# A helical minibinder against an EcsC family protein

A phenylalanine stands out on this target, a large ring in a helical surface rich in alanine and bordered by charged residues. The target is an EcsC family protein from Mycobacteriales, possibly just one domain of it.

Target sequence: MARNWFRPTGDAHPLLAALDKGIAVPTPVIVGSVARIRRAHPDEPPALILARLEKRFLDTVTSSGAAVGAAAAIPAAGTGTALAAVGGETAFFMAAAALLTLSIAEVYGLPVEDVERRRTLVLAVALGDSGTMLVQRAMERFGNGWLTVLYPGQVPGTAVRVVNSALVRKFALKVGTKQGLVTLGKLAPMGIGAVVGAGGNRSLGHVLIRNARKAFGPPPANWPTPGPPAQRPV

Starting binder, 71 residues: MKKLLKKVFKLYAPAFREAYKKIKNDDGDDDDDYNDDDEDVVDDFLKIFARILGSVVDDELRDYFRRRDDD

Folding the sequences together gives this model.
């Protein structure tokens, strides 16, 4: 791996790099993961499948926290290994959060093929209301609501890149200082570096789920039609 | 740095799988016990973790899947 283009120089943050790893997951993996759950529960409506995706996410990040705790507890591992494990697990949480967000979009029948629009979606959800409102204001001239950004026929790529620059700056400001870590969910105990452990990750996961539910709104009652909810297929 | 990241993955991957199995099997719902679909979920997330650690753990990822397939 190339060293340190993600290293902060006051703005860039390792959590942004981790989000980008989750955002870069191939589309068939996202679609397939949702399809796998649907095949196992063929009679369930979107709302129940969403609940299963959320539980999978919570189980995943809880397991990751436990795994880091087990790895870090080995006496011969040394401080450097433990710090690397904690840092890697923190990045994993952010990648898993991105994957959950994209999986939710798949359930809603929203397009997820374009990496830049994925970044918009994931950053806006992670930032909560301030992120979705920023996108909504920027997308006002192109359509109704902030999710318009996902449709290449409605919003040109240049507008998406402008919005993404603003979202990245806002995200970096919120997480690039001591206060930024609080924005990601938690009035968790002081020593916010304790993203390690099953309980801490589960708590952060619940906050992400609340942000996502608020951002997407109520799930569809029925599985979406082949065309997206507007005028165009992807 | 590379030796450290490989050590991290070697410790993390089996612990993650074990923790995920335990959570699934302990939730009290027989329909939610660990199964082949959950194995695919674990594999997908380990791929994500490996990508976070970069190419230095590619050999460990291939070895993990080779061992799983042999089982």
């Amino acid at each position: 791996m190339a060293r340190n283009w993600f290293r902060p120089t006051g703005d860039a943050h390792p959590l942004l790099a981790a989000l980008d790893k989750g955002i870069a997951v191939p589309t068939p993996v996202i679609v397939g993961s949702v399809a796998r759950i649907r095949r196992a529960h063929p009679d369930e409506p979107p709302a129940l499948i969403l609940a299963r995706l959320e539980k999978r996410f919570l189980d995943t990040v809880t397991s990751s926290g436990a795994a880091v705790g087990a790895a870090a507890a080995i006496p011969a591992a040394g401080t450097g290994t433990a710090l690397a494990a904690v840092g890697g697990e923190t990045a994993f949480f952010m990648a898993a959060a991105a994957l959950l967000t994209l999986s939710i979009a798949e359930v809603y029948g929203l397009p997820v093929e374009d990496v830049e629009r994925r970044r918009t979606l994931v950053l806006a959800v992670a930032l909560g209301d301030s992120g979705t409102m920023l996108v909504q204001r920027a997308m006002e001239r192109f359509g109704n609501g902030w999710l318009t950004v996902l449709y290449p026929g409605q919003v040109p790529g240049t507008a998406v890149r402008v919005v993404n620059s603003a979202l990245v700056r806002k995200f970096a400001l919120k997480v690039g200082t001591k206060q930024g870590l609080v924005t990601l969910g938690k009035l968790a105990p002081m020593g916010i570096g304790a993203v390690v452990g099953a309980g801490g990750n589960r708590s952060l996961g619940h906050v992400l789920i609340r942000n996502a539910r608020k951002a997407f709104g109520p799930p569809p009652a029925n599985w979406p039609t082949p065309g997206p909810p507007a005028q165009r297929p992807v | 740095m590379k030796k450290l990241l490989k050590k991290v993955f070697k410790l993390y991957a089996p612990a993650f799988r074990e923790a995920y199995k335990k959570i699934k099997n302990d939730d009290g719902d027989d329909d939610d016990d660990y199964n082949d679909d959950d194995e695919d979920v674990v594999d997908d997330f380990l791929k994500i973790f490996a990508r976070i650690l970069g190419s230095v753990v590619d050999d460990e990822l291939r070895d993990y899947f080779r061992r799983r397939d042999d089982d």

That ring is the target's F92, and the binder's helix 2 gathers around it, while helix 1 lies along the target's stretch from D59 to I74 and reaches T81. All structures and outcomes here are computed, not measured. Each trial mutates the running best and is compared with it.

## Helix 1 and the neighbours of F92

Trial 1. What is your call on Y12->Q/Y20->R: keep, cut or indifferent?

Result: Cut; predicted binding worsens sharply. In helix 1, Y12 hydrogen-bonds to the target's S64 and rests against A67 and V68, while Y20 lies over the target's D59, T60 and S63. The variant has no reliable pose. Flexible polar chains probably replace these broad rings poorly, though we cannot divide the blame.

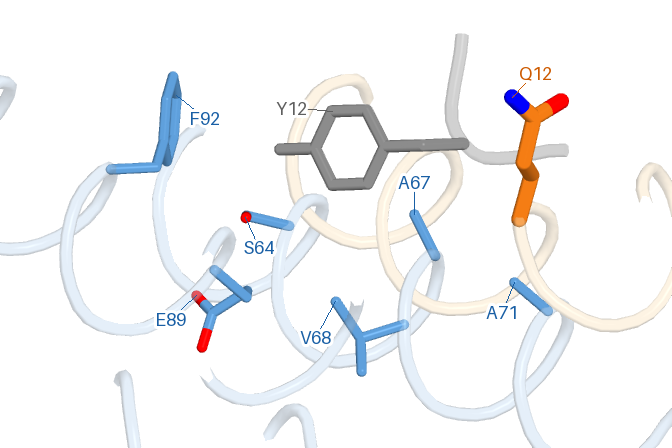
Y12->Q laid onto the earlier design's pose near target S64, A67 and V68, with the old side chain gray, the new one orange and target residues blue. Throughout, dashed lines are the polar contacts of just the one model drawn; the description keeps to bonds found in a majority of the models.

Trial 2. After D32->W/I48->M, does predicted binding go down?

Result: Yes, it goes down. In helix 2, M48 keeps isoleucine's contact with the target's F92 and adds A95 and L99. In the loop, however, D32 loses its salt bridge to the target's K55, and tryptophan finds no lasting partner. The lost charge pair may outweigh the added packing.

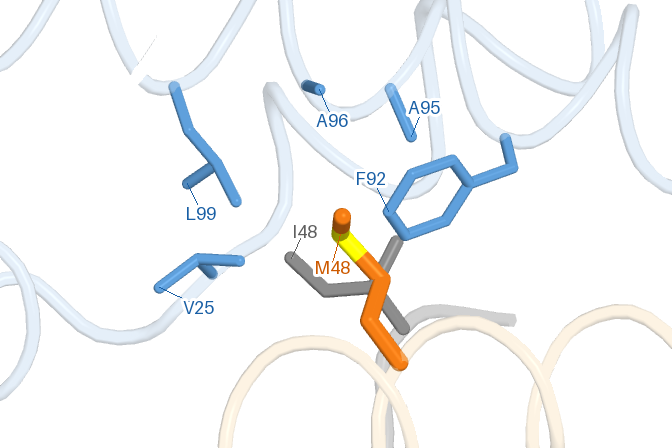
I48->M beside target F92, A95 and L99.

Trial 3. Say we engineer A15->R/I48->L into the binder. Gain, loss or no real change?

Result: A predicted gain, and this becomes the running best. A15 touches only the target's A67, whereas arginine's long stem also covers A70 and A71. L48 adds the target's A95 to F92. Elsewhere, the binder's K7 gains a hydrogen bond to the backbone of target A77, and its L11 leaves target A71 and I74. Either mutation may help by covering more alanine surface.

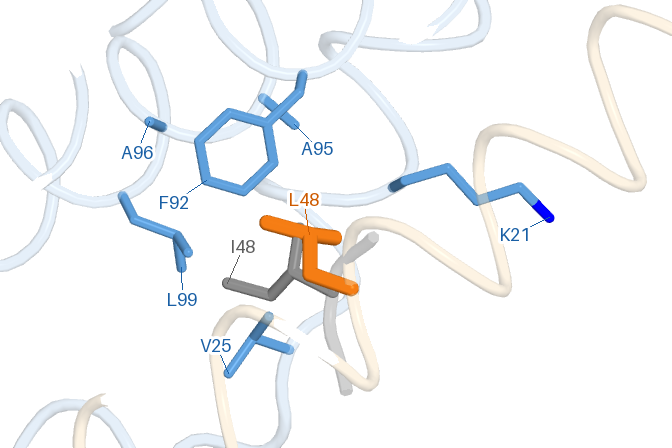
I48->L beside target F92 and A95.

Trial 4. With R15->M/F16->Q, would you expect a stronger or weaker binder?

Result: Much weaker, by prediction. No convincing pose remains, so there are no new contacts to inspect. The pair removes both the arginine covering the target's alanines and the ring lying on its T60, S63 and S64. Such small side chains plausibly need a broad partner, but F16 is not tested alone.

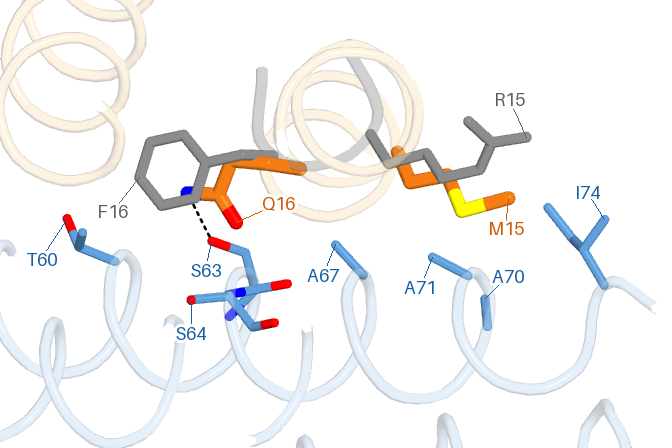
R15->M/F16->Q near target T60, S63, S64, A67 and A70.

## Packing along both helices

Trial 5. If you try I23->L/I52->V, what outcome do you anticipate?

Result: A predicted improvement, and both mutations are carried forward. L23, in helix 1, meets the target's D59 and T62 just as isoleucine does. V52, in helix 2, keeps the target's A91 but gives up F92, and the binder's V8 loses target T81. The contacts do not explain this gain.

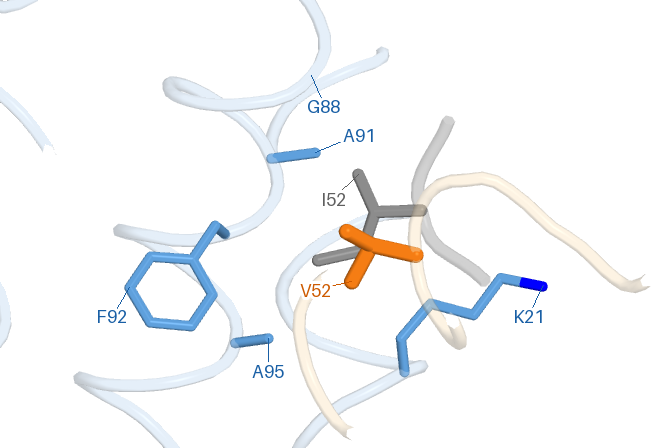
I52->V beside target A91 and F92.

Trial 6. Keep, cut or indifferent on Y20->F/K24->V?

Result: Cut; modelled binding falls steeply, with no dependable pose. That is surprising, because phenylalanine preserves the ring that lies on the target's D59 and T60, and valine removes a positive charge close to the target's K55. The earlier contacts offer no clear explanation.

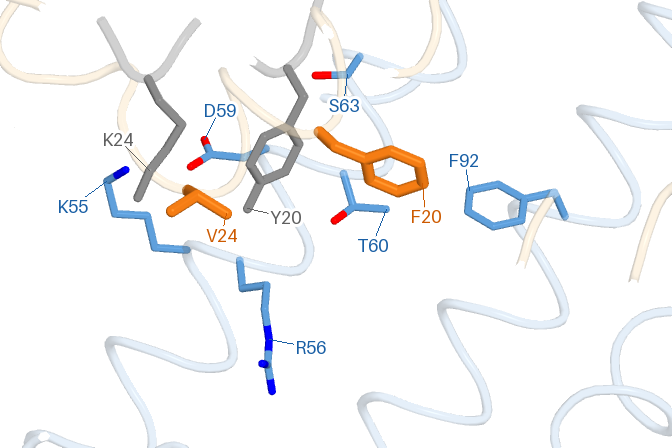
Y20->F/K24->V laid onto the earlier design's pose near target K55, D59, T60 and S63.

Trial 7. Does F49->I/V52->Y lower predicted binding?

Result: Yes, greatly, and the binder finds no credible pose. In helix 2, F49 sits against the target's G88 and F92, and V52 against A91. Glycine leaves room for a ring that isoleucine may not fill, while tyrosine may crowd the place that valine occupies.

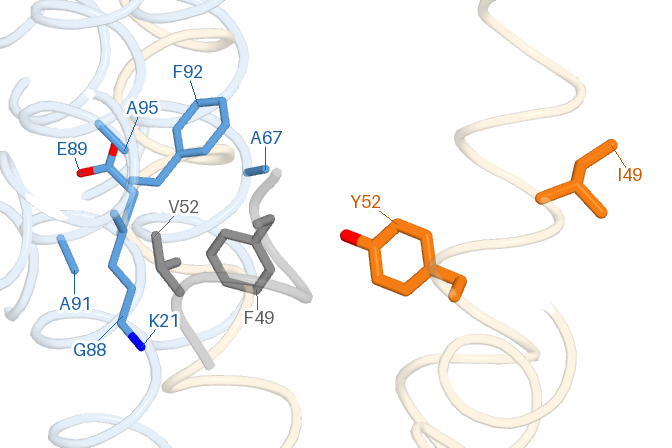
F49->I/V52->Y laid onto the earlier design's pose near target G88, A91 and F92.

Trial 8. Suppose we build in V8->K/Y12->Q. Gain, loss or no real change?

Result: A large predicted loss, again without a trustworthy pose. In helix 1, V8 nestles against the target's A84 and A85, which offer no countercharge for lysine. Y12->Q also recurs from trial 1, which casts suspicion on losing the tyrosine without isolating its effect.

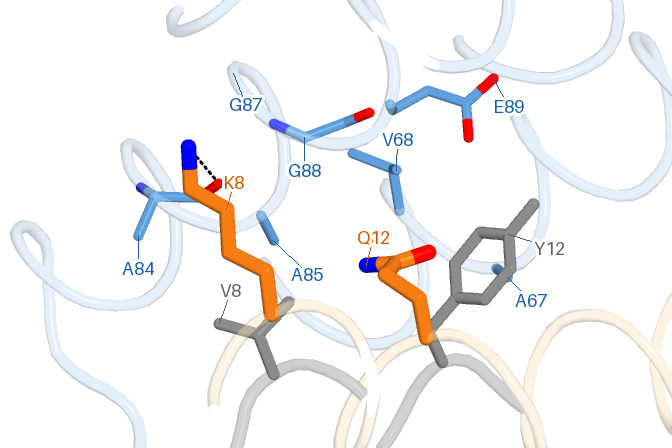
V8->K/Y12->Q near target A67, V68, A84 and A85.

## Helix 2 between R56 and F92

Trial 9. Would F45->M/R51->Y make a stronger or weaker binder?

Result: Neither; the prediction is comparable, and the running best stands. M45 keeps the target's T60 and F92 but loses phenylalanine's contact with R56. Y51 settles against the target's K21, which arginine only grazes. Position 45 seems not to require a ring, unless the two changes offset each other.

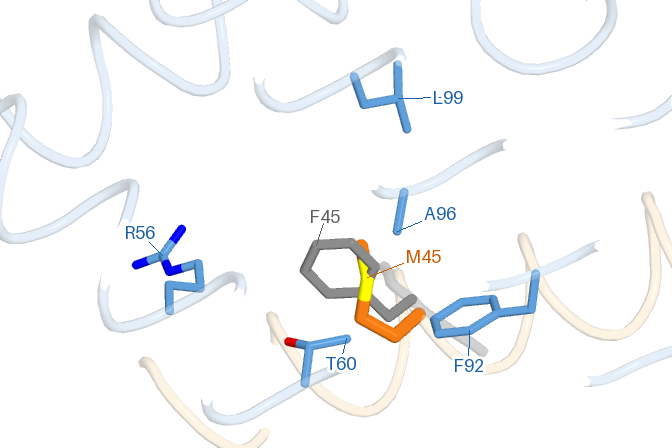
F45->M near target R56, T60 and F92.

Trial 10. What do you anticipate from F45->Q/L53->S?

Result: A predicted decline. Q45 reaches the target's T60 and F92, as methionine does, but brings a polar amide to a largely nonpolar patch. Position 53 only skims the target's G88 before and after, though serine might weaken the binder's own helix. Similar contacts need not mean equally suitable chemistry.

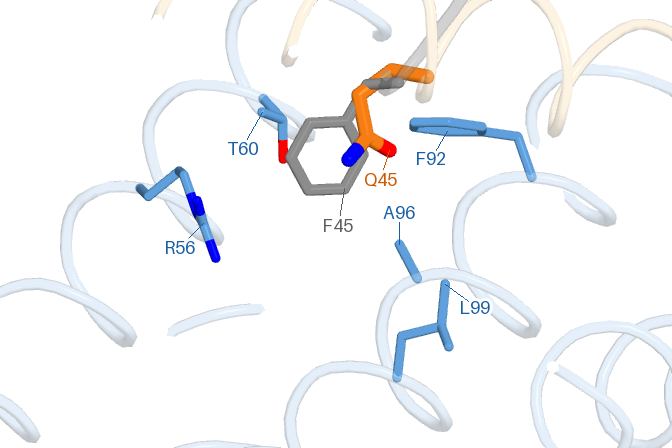
F45->Q near target T60 and F92.

Trial 11. Your call on V41->F/F45->M: keep, cut or indifferent?

Result: Keep; predicted binding improves, giving a new running best. Like valine, F41 meets the target's R56, but a ring offers arginine a broader face. M45 holds the target's T60 and F92 and lets go of R56. Elsewhere, the binder's V8 regains target T81, and its D44 loses a salt bridge to target R36. Since F45->M brings no gain in trial 9, F41 is the likelier contributor, though the two may cooperate.

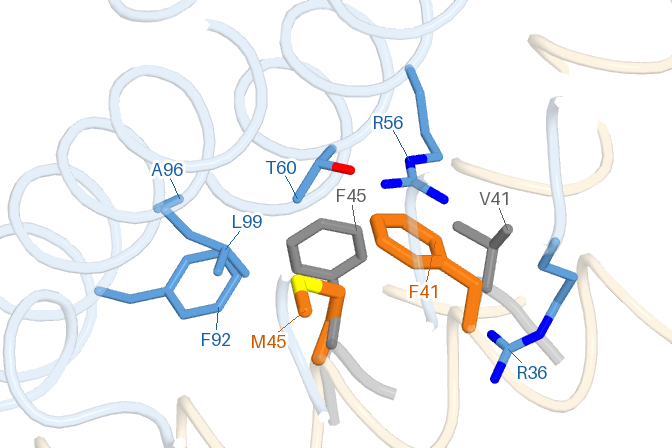
V41->F/F45->M near target R56, T60 and F92.

Trial 12. After Y20->M/F41->E, does predicted binding drop?

Result: Yes, by a large margin. Yet E41 still rests on the target's R56 and forms salt bridges with it and R36. M20 preserves tyrosine's packing on the target's D59 and T60 and the backbone hydrogen bond to S63. The contacts alone do not account for the drop; perhaps charge pairs cannot repay the removal of both rings.

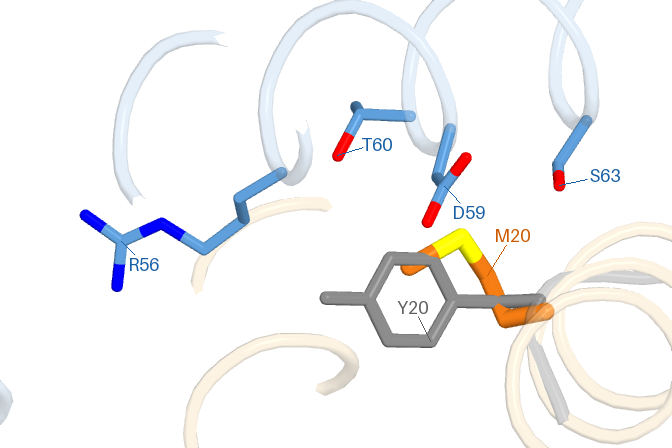
Y20->M near target D59, T60 and S63.

## The charged rim and the face of helix 1

Trial 13. Say we introduce D37->Y/S55->E. Gain, loss or no real change?

Result: No real change is predicted, so neither is kept. In helix 2, Y37 leans on the target's R36 as aspartate does, and E55 turns a glancing contact with the target's K21 into a salt bridge. An exposed charge pair competes with water, which may limit its value.

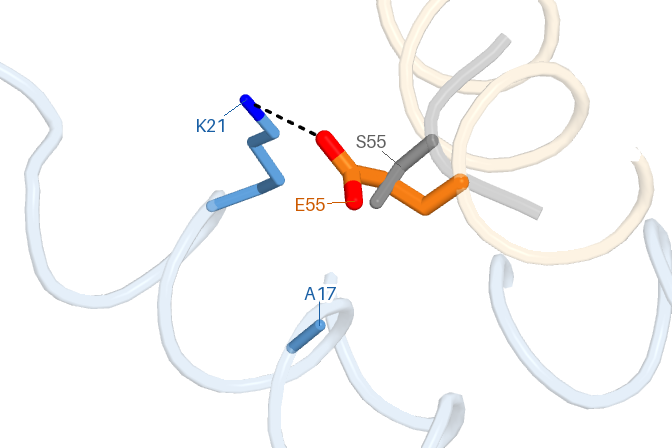
S55->E near target A17 and K21.

Trial 14. Stronger or weaker with R15->Y/L48->V?

Result: Neither; modelled binding is comparable, and the running best stays. Y15 covers the same target alanines as arginine and extends to I74, while the shorter V48 keeps the target's F92 but loses A95. Gain and loss may cancel, or both positions may simply be tolerant.

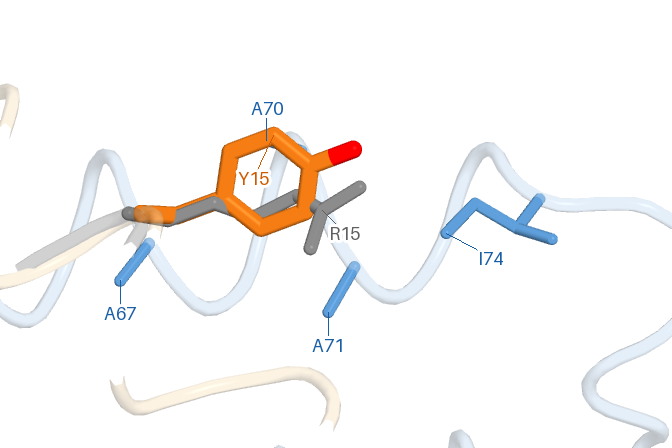
R15->Y beside target A67, A70, A71 and I74.

Trial 15. If you try F41->M/D59->T, what do you expect?

Result: A decline in predicted binding. M41 still touches the target's R56, but without a flat aromatic face. The binder's D59, in helix 2, only brushes the target's P14, and threonine makes no stable contact. Together with trials 11 and 12, this suggests that a ring suits position 41.

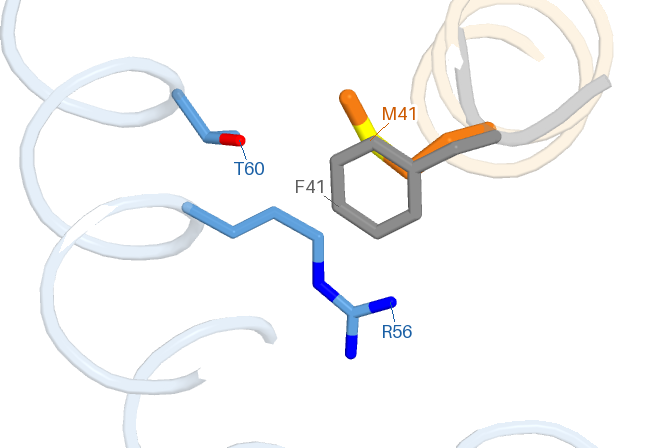
F41->M near target R56 and T60.

Trial 16. Keep, cut or indifferent on Y20->F/R66->G?

Result: Indifferent; predicted binding is flat, and the running best is unchanged. F20 retains the packing on the target's D59 and T60 and the backbone hydrogen bond to S63. Glycine gives up the contact of R66, in helix 2, with the target's F6. The hydroxyl of Y20 looks dispensable here, so trial 6 may reflect K24->V, the combination or the different background.

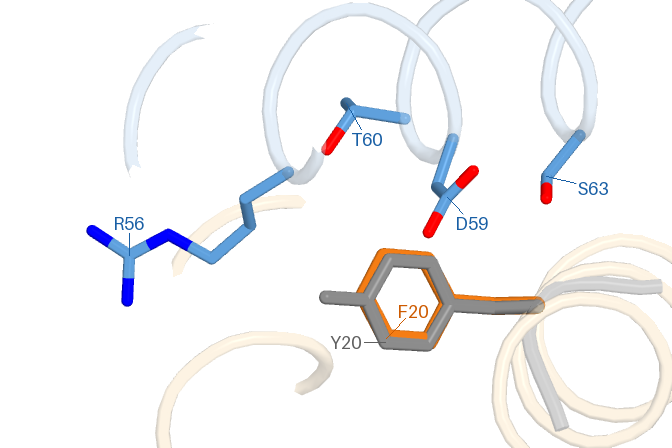
Y20->F near target D59, T60 and S63.

Trial 17. Does D27->E/D37->S bring predicted binding down?

Result: No, it stays level, and the pair is set aside. In the loop, E27 keeps the salt bridge to the target's K55 but loses aspartate's packing there and approaches the target's negative D59. S37 no longer holds the target's R36. These rim positions appear forgiving.

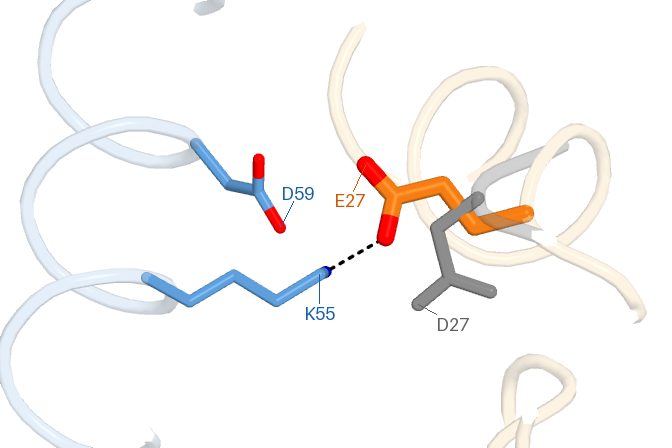
D27->E near target K55 and D59.

Trial 18. Suppose we make Y12->K/K24->V. Gain, loss or no real change?

Result: A predicted loss. K12 keeps the hydrogen bond to the target's S64 and adds a salt bridge to E89, but abandons A67 and V68. Position 24 makes only marginal contact before and after. Every variant lacking Y12 fares worse, which suggests that its ring matters, but K24->V also appears in trial 6 and may share the cost.

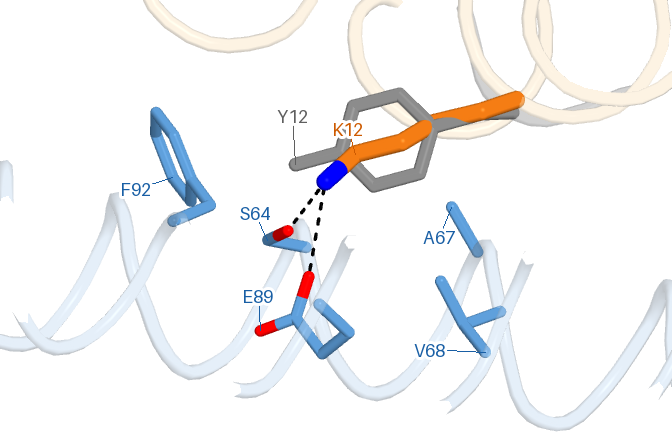
Y12->K near target S64, A67, V68 and E89.

## The whole interface

The best design overall comes from trial 11 and carries A15->R/I23->L/V41->F/F45->M/I48->L/I52->V. Its interface is confidently modelled, and it is predicted to bind far better than the start.

Final binder: MKKLLKKVFKLYAPRFREAYKKLKNDDGDDDDDYNDDDEDFVDDMLKLFARVLGSVVDDELRDYFRRRDDD

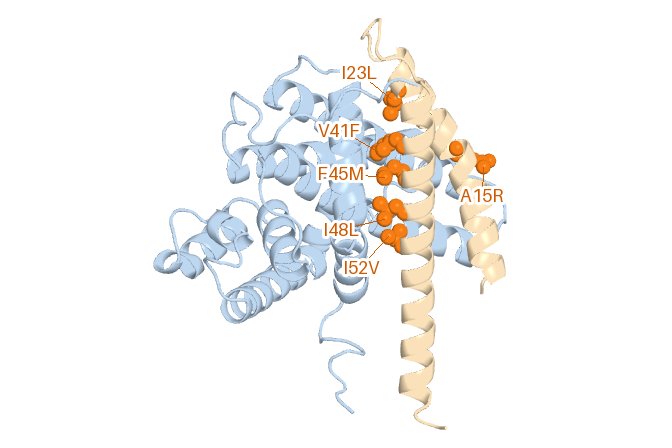
The final complex, with the target pale blue, the binder pale orange and the side chains that differ from the start as orange spheres.

What does this target want? Because the mutations come in pairs, each preference is an inference. Along helix 1, the predictions favor nonpolar V8 against the target's A84 and A85, tyrosine at 12 against S64, A67 and V68, and rings at 16 and 20 over D59 to S64. They favor a large side chain at 15, arginine or tyrosine, across the target's alanines, with leucine at 23 beside T62.

Along helix 2, they favor a ring at 41 against the target's R56, and nonpolar M45, L48, F49 and a compact V52 around its F92. An acidic loop suits the target's K55. The predictions argue against putting polar side chains on these nonpolar patches, adding bulk at 52, or trading a well-seated ring for a salt bridge.